# Fitting an antibody Fv to antibiotic biosynthesis monooxygenase

The chemical problem at this site on antibiotic biosynthesis monooxygenase was that greasy and charged side chains shared one mostly helical surface. A binder had to cover aromatic and aliphatic groups while accommodating the arginines and glutamate between them. All structures and binding effects here were computed, not measured.

Target: MFLLVAHFRDDRPDGAAGTGEPEVPSPAELLAAAPECRWLRYARSTEDVRRRVLVAEFGTAADYRAALSPFHVRESVVPWLSTADVAWTGLSEVLLSADGGSVDRHVPTVDPDGG

Starting Fv: VH: EVQLQQSGAEIVRSGASVKLSCAASGFDIAGTFMHWVKQRPEQGLEWIGWIMQLLSVYAYAPKFQGKATMTADTSSNTAYLQLSRLTSEDTAVYFCNGERYGPRGRRGSYWGQGTTLTVSS VL: DVLMTQTPLSLPVSLGDQASISCRSSQSLLEDEDDDGLEWYLQKPGQSPKLLIYKASNRFSGVPDRFSGSGSGTDFTLKISRVEAEDLGVYYCFQILDSTLTFGGGTKLEIK

Predicted structure:
Amino acid sequence: MFLLVAHFRDDRPDGAAGTGEPEVPSPAELLAAAPECRWLRYARSTEDVRRRVLVAEFGTAADYRAALSPFHVRESVVPWLSTADVAWTGLSEVLLSADGGSVDRHVPTVDPDGG
Amino acid sequence: EVQLQQSGAEIVRSGASVKLSCAASGFDIAGTFMHWVKQRPEQGLEWIGWIMQLLSVYAYAPKFQGKATMTADTSSNTAYLQLSRLTSEDTAVYFCNGERYGPRGRRGSYWGQGTTLTVSS
Amino acid sequence: DVLMTQTPLSLPVSLGDQASISCRSSQSLLEDEDDDGLEWYLQKPGQSPKLLIYKASNRFSGVPDRFSGSGSGTDFTLKISRVEAEDLGVYYCFQILDSTLTFGGGTKLEIK
Repeated sequence: MFLLVAHFRDDRPDGAAGTGEPEVPSPAELLAAAPECRWLRYARSTEDVRRRVLVAEFGTAADYRAALSPFHVRESVVPWLSTADVAWTGLSEVLLSADGGSVDRHVPTVDPDGG
Repeated sequence: EVQLQQSGAEIVRSGASVKLSCAASGFDIAGTFMHWVKQRPEQGLEWIGWIMQLLSVYAYAPKFQGKATMTADTSSNTAYLQLSRLTSEDTAVYFCNGERYGPRGRRGSYWGQGTTLTVSS
Repeated sequence: DVLMTQTPLSLPVSLGDQASISCRSSQSLLEDEDDDGLEWYLQKPGQSPKLLIYKASNRFSGVPDRFSGSGSGTDFTLKISRVEAEDLGVYYCFQILDSTLTFGGGTKLEIK
């Protein structure tokens, strides 16, 4: 179970207002439609409307790569994700999940420095 | 000016490994799809794979899984191709290529000059 | 794997002739939109490949307008309206549909 988390700053003076652009970027909708994407949230900060966060879940790291591999995704979604704040953006393996009071603990399967 | 500079020619023994490099200037490889392409003498182009380090996205052609390993070092702005258990069939020129997309869908394409690998018995 | 078939393998021309190169894929390269994941490259002798056409019909920056790409789905054509000496070399189609990308076998454009 893996989460893509991406943080954005919308530098427009008033977010999407006054530009004619949608509140939700079309690349976010395209990623949400990927078969490998289990769920997606694109949210606006309650304290700063210019700050946005994307959270999306994938079953495996391979599912995540497959979701980002189609040509129409590489052309639009990947460049958009590349505008995110690098320090706060990436793929993470889930260690704890909970749903309706049911709690699951997960053993890590990915070793970043397996040497 | 945008440039991909590849490492110099290599002569390596059969059964050994080699690591080829592709250093970028004028753009960041972290947000670029870095491709590797093989061309044996007097033959066509073969796609090896790509790596996009920023988002940890990569893919290999089935023929090169287990043969090739792509990595990228963002601090030196350099992509690497490692080839293992070399045979005479690995004797080829290896190209790196950077694939980018701009805001209005503008396509960017950057090629290295190629590295000649010769595998000796 | 998506199989890419180019015809002809060799295309002898006189300078000033029109040239036409065909590329066929074993499956459609048209995914969610009207854009095909198909590119054309030229490799001149002793050089790296260079991008000519992307999305089947879009000329890459700096490519002369005598080059044009057409086709959709499984059948694609590259045309050169008036061949010049600098156009000689090997032409490749390249499919970029998903995670497994494939070159065609190449077409050598050469002088009669």

H: and L: mark the binder's heavy and light chains, and unprefixed residues belong to the target. Numbering is sequential along each chain. Each mutant was built on and compared with the working design, the best so far.

## H:Tyr58Gln

The modelled interface after H:Tyr58Gln was much less stable. In CDR-H2, the tyrosine had packed against Arg65 and hydrogen-bonded to it, whereas glutamine only grazed it. A flexible amide probably made a poor substitute for a ring lying against arginine, even though H:Val57 picked up contact with Arg65.

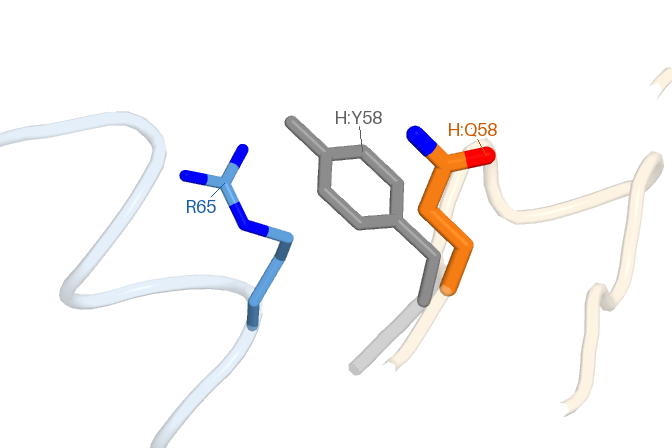
H:Tyr58Gln beside Arg65, with the old side chain gray, the new one orange and the target blue. These views use one predicted model apiece and draw its polar contacts as dashes; the description keeps to bonds found in a majority of the models.

## L:Leu97Phe

The bottom line on L:Leu97Phe was poorer predicted binding. This CDR-L3 residue lost its backbone-to-backbone hydrogen bond with Phe71, and L:Glu31 stopped packing on His72. The bulkier ring may have nudged the loop out of register.

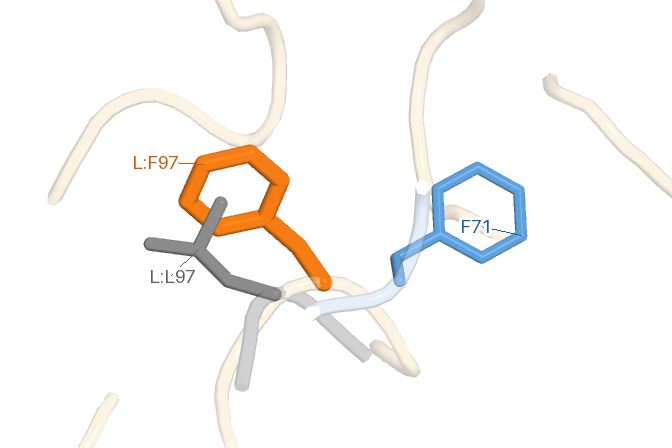
L:Leu97Phe beside Phe71.

## H:Leu55Ala, H:Glu99Asp and L:Asp98Asn

With H:Leu55Ala, H:Glu99Asp and L:Asp98Asn, predicted affinity fell sharply. No reliable pose emerged, so the new contacts were unknown. Previously, H:Leu55 had packed on Val78 and Leu81, its backbone bonding to Tyr64. L:Asp98 had contacted Pro70 and Arg74, which H:Glu99 only brushed. Losing leucine's hydrophobic bulk was a plausible cause, but it was not tested alone.

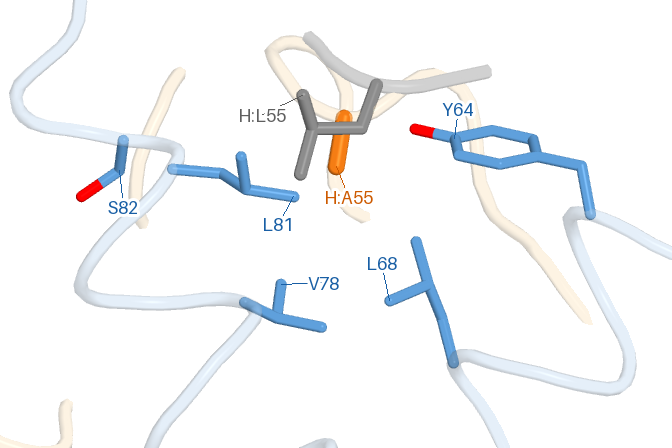
H:Leu55Ala with Tyr64, Leu68, Val78, Leu81 and Ser82.

## H:Tyr101Arg, L:Glu31His and L:Asp32Asn

Together, H:Tyr101Arg, L:Glu31His and L:Asp32Asn were predicted to be unfavorable for binding. In CDR-H3, arginine formed a salt bridge with Glu75 but gave up tyrosine's packing on Phe71 and sat near the like charge of Arg74. In CDR-L1, L:His31 touched both Phe71 and His72, while L:Asn32 lost the aspartate's hydrogen bond to His72. The L:Leu97 backbone bond also disappeared. The salt bridge apparently could not offset these losses.

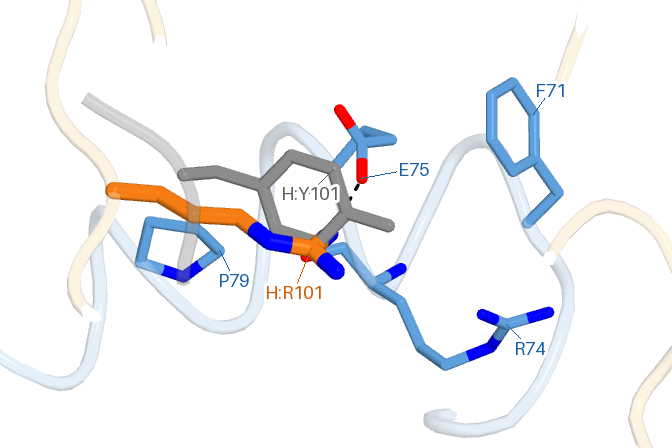
H:Tyr101Arg with Phe71, Arg74, Glu75 and Pro79.

## H:Glu99Thr, L:Asp98Tyr and L:Ser99Leu

When H:Glu99Thr, L:Asp98Tyr and L:Ser99Leu were modelled, the complex was destabilized. L:Tyr98 lost the packing on Pro70 and the backbone bond to Arg74, and L:Leu97 again lost its bond to Phe71. L:Leu99 merely skimmed Ser69, as serine had, and H:Thr99 made no lasting contact. The added bulk may have distorted CDR-L3, though no single mutation could be blamed.

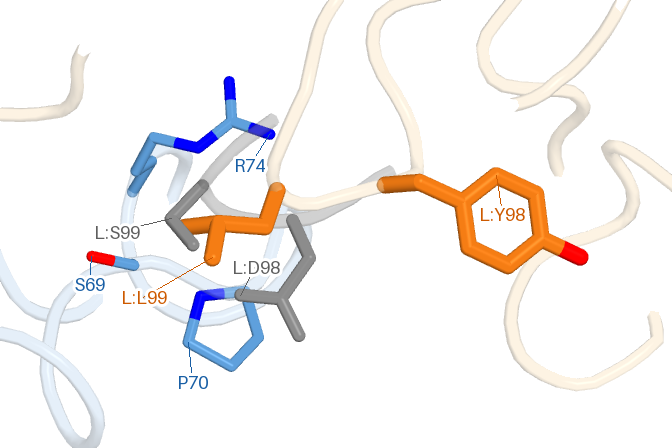
L:Asp98Tyr and L:Ser99Leu near Ser69, Pro70 and Arg74.

## H:Tyr58Phe

The modelled interface after H:Tyr58Phe was about as stable as before, and the starting Fv remained the working design. Phenylalanine lost the hydrogen bond to Arg65 but kept the packing. Set beside the glutamine mutant, this suggested that the ring mattered more than the hydroxyl.

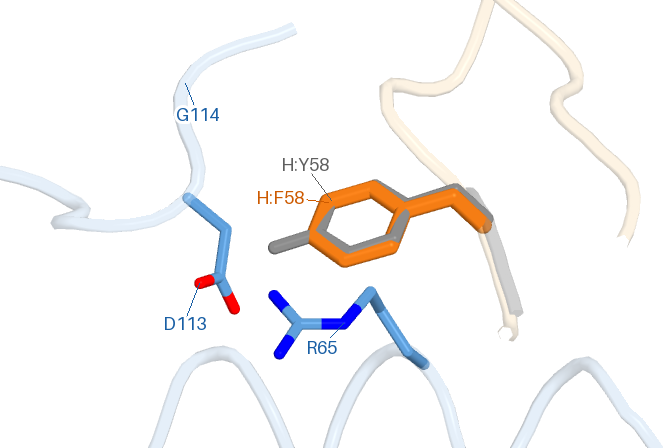
H:Tyr58Phe with Arg65, Asp113 and Gly114.

## H:Ser56Gly, H:Tyr101Phe and L:Gly37Ser

For H:Ser56Gly, H:Tyr101Phe and L:Gly37Ser, the prediction was improved binding, and this mutant became the working design. H:Phe101 kept tyrosine's contacts with Phe71 and Glu75 and added Arg74. L:Ser37 packed on Phe71, which glycine had hardly reached. H:Gly56 stayed marginal to Tyr64 and Arg65, but nearby H:Met52 and H:Val57 gained packing on Val78 and Arg65, respectively. A snugger fit seemed likely, with the credit belonging to the set.

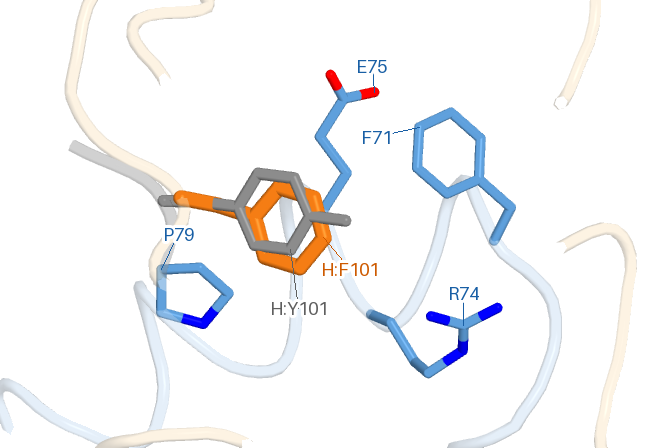
H:Tyr101Phe with Phe71, Arg74, Glu75 and Pro79.

## H:Tyr58Phe in the new background

With H:Tyr58Phe added to this design, predicted affinity held steady. Here the tyrosine only packed on Arg65, without a hydrogen bond, and phenylalanine did the same. Tyrosine was retained.

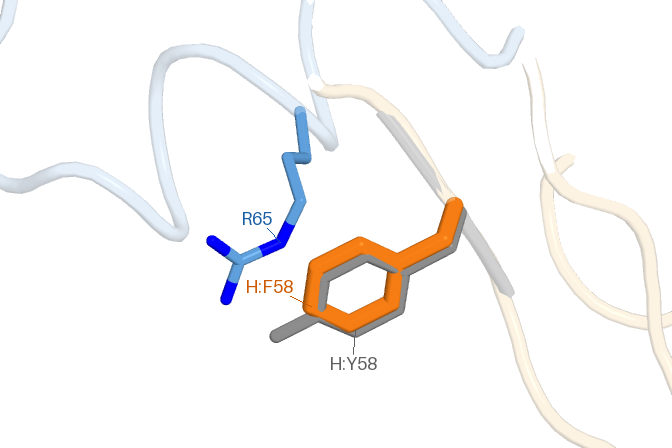
H:Tyr58Phe beside Arg65 in the updated design.

## H:Leu54Phe

H:Leu54Phe was computed to be neutral for binding and was not kept. The ring preserved this CDR-H2 position's packing on Ser82 and Val86 and also reached Ala84 and Thr89. There appeared to be room for it, but touching more residues brought no clear benefit.

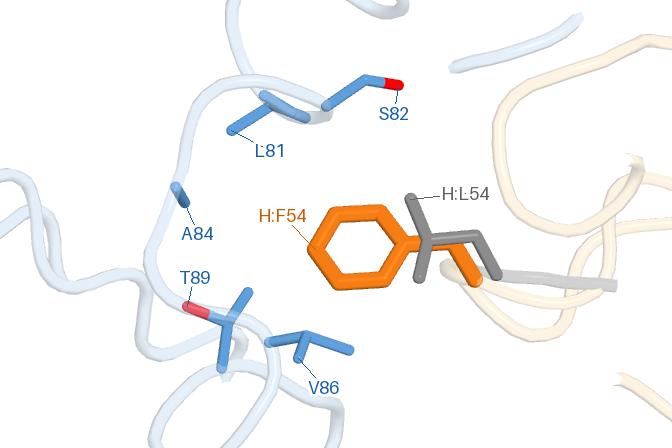
H:Leu54Phe with Leu81, Ser82, Ala84, Val86 and Thr89.

## L:Asp34Gln

When L:Asp34Gln was modelled, the complex was essentially unaffected. Neither side chain at this CDR-L1 position made steady contact with the target, which probably explained why the charge was dispensable.

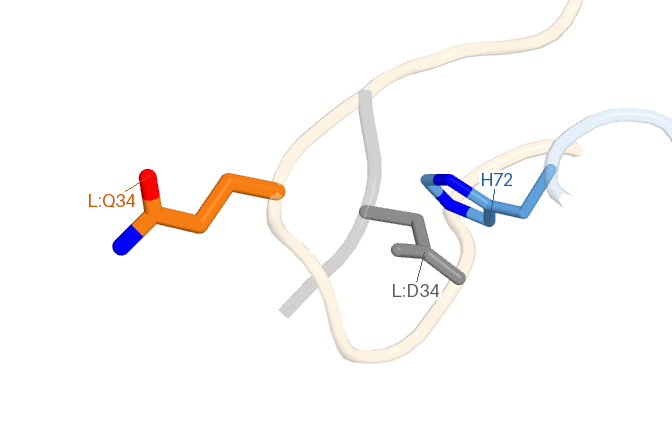
L:Asp34Gln shown with His72.

## L:Asp34Asn

The predicted interface after L:Asp34Asn was also about as stable as before, so aspartate stayed. Asparagine just brushed His72, and H:Tyr58 regained its hydrogen bond to Arg65, neither to any evident advantage.

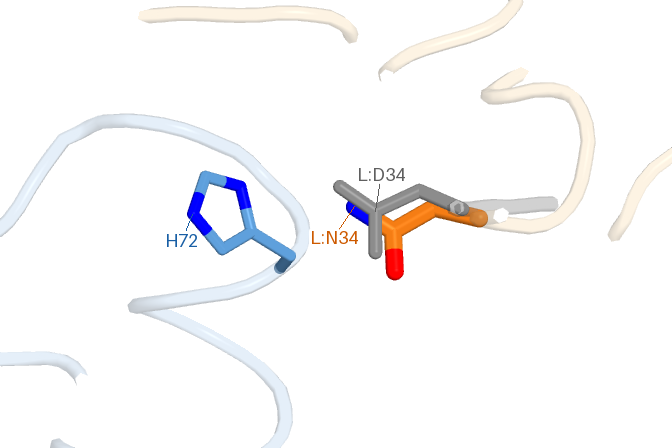
L:Asp34Asn shown with His72.

## H:Phe33Asp

H:Phe33Asp came down to much poorer predicted binding. The CDR-H1 ring had packed on Arg74 and Val78, and aspartate traded that for a salt bridge with Arg74. L:Lys55 also lost its packing on Phe71, and L:Ile96 its backbone bond to Arg74. The ion pair probably could not repay the lost nonpolar cover and the cost of stripping water from a carboxylate.

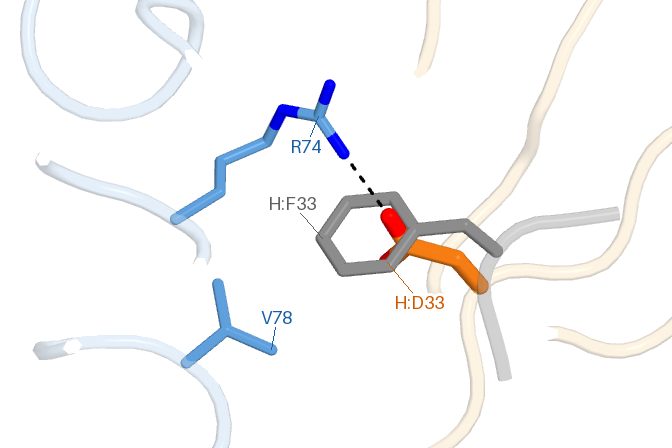
H:Phe33Asp beside Arg74 and Val78.

## L:Asp98Arg

With L:Asp98Arg, computed affinity fell. The backbone bond to Arg74 survived, but the packing on Pro70 did not. As with tyrosine here, a larger side chain seemed to fit poorly, and a positive charge near Arg74 may have added to the cost.

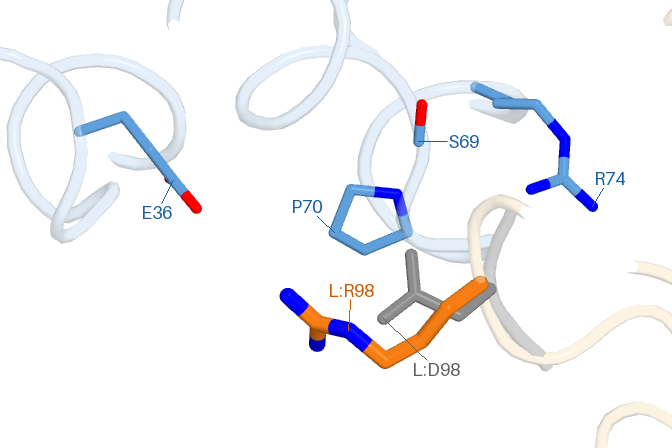
L:Asp98Arg with Glu36, Ser69, Pro70 and Arg74.

## H:Leu55Phe, H:Val57Tyr and L:Glu31Asn

The combination of H:Leu55Phe, H:Val57Tyr and L:Glu31Asn was predicted to be strongly unfavorable for binding. H:Phe55 kept its bond to Tyr64 and packing on Leu81, but left Val78 for Ser82 and Thr89. H:Tyr57 hydrogen-bonded to the backbone of Leu68 and Ser69 but lost Tyr64. L:Asn31 loosened its hold on His72, where L:Glu33 moved in. The rings may have crowded CDR-H2, although their effect could not be separated from the light-chain mutation.

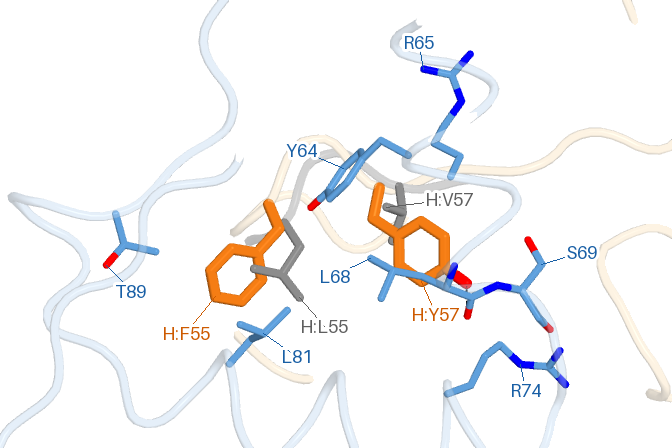
H:Leu55Phe and H:Val57Tyr with Tyr64, Arg65, Leu68, Ser69, Arg74, Leu81 and Thr89.

## H:Val57Ile

When H:Val57Ile was modelled, the complex was stabilized, making this the working design. Isoleucine packed on Tyr64, Arg65 and Leu68, just as valine had. H:Tyr58 regained its bond to Arg65, while H:Met52 lost Val78. These contacts did not clearly explain the gain, but the extra carbon may have filled the space better.

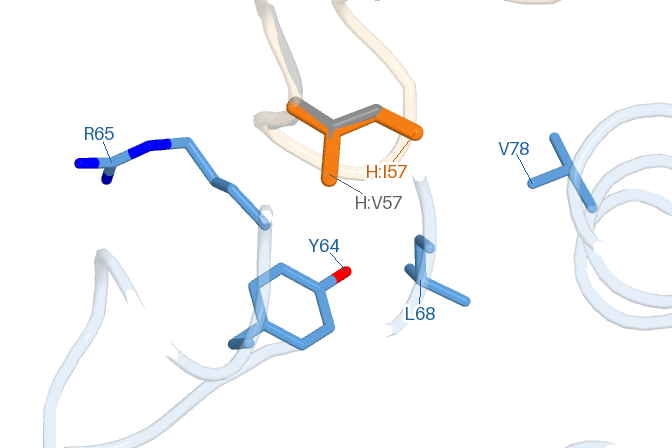
H:Val57Ile with Tyr64, Arg65, Leu68 and Val78.

## What the predictions favored

The best design carried H:Ser56Gly, H:Val57Ile, H:Tyr101Phe and L:Gly37Ser. It had a confidently modelled interface and was predicted to bind better than the starting Fv.

Final Fv: VH: EVQLQQSGAEIVRSGASVKLSCAASGFDIAGTFMHWVKQRPEQGLEWIGWIMQLLGIYAYAPKFQGKATMTADTSSNTAYLQLSRLTSEDTAVYFCNGERFGPRGRRGSYWGQGTTLTVSS VL: DVLMTQTPLSLPVSLGDQASISCRSSQSLLEDEDDDSLEWYLQKPGQSPKLLIYKASNRFSGVPDRFSGSGSGTDFTLKISRVEAEDLGVYYCFQILDSTLTFGGGTKLEIK

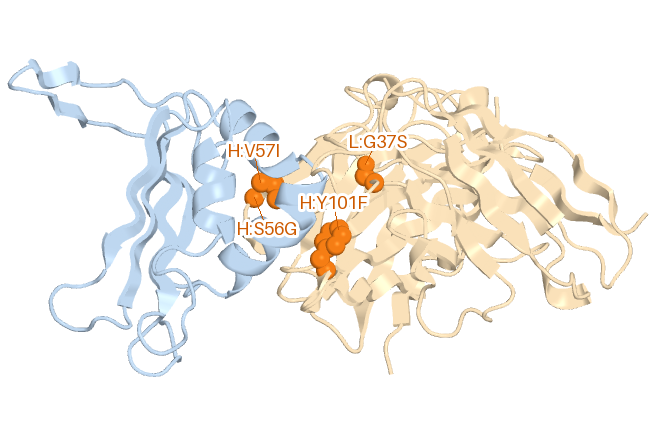
The final complex, with the target pale blue, the binder pale orange and the mutated side chains as orange spheres.

The predictions favored aromatic rings against the target's arginines: phenylalanine at H:33 over Arg74 and Val78, and tyrosine or phenylalanine at H:58 against Arg65. The patch formed by Tyr64, Leu68, Val78 and Leu81 suited aliphatic side chains, with leucine at H:55 and isoleucine at H:57. Phe71 was best enclosed by H:Phe101 and L:Ser37, introduced together with H:Gly56.

On the polar side, the best model kept L:Glu31 and L:Asp32 at His72, L:Lys55 paired with Glu75, and backbone bonds from L:Ile96 to Arg74 and L:Leu97 to Phe71. H:54 and L:34 tolerated the substitutions tried. The predictions argued against enlarging L:Leu97 or L:Asp98, and against trading a well-packed ring for a polar side chain, even one that made a salt bridge.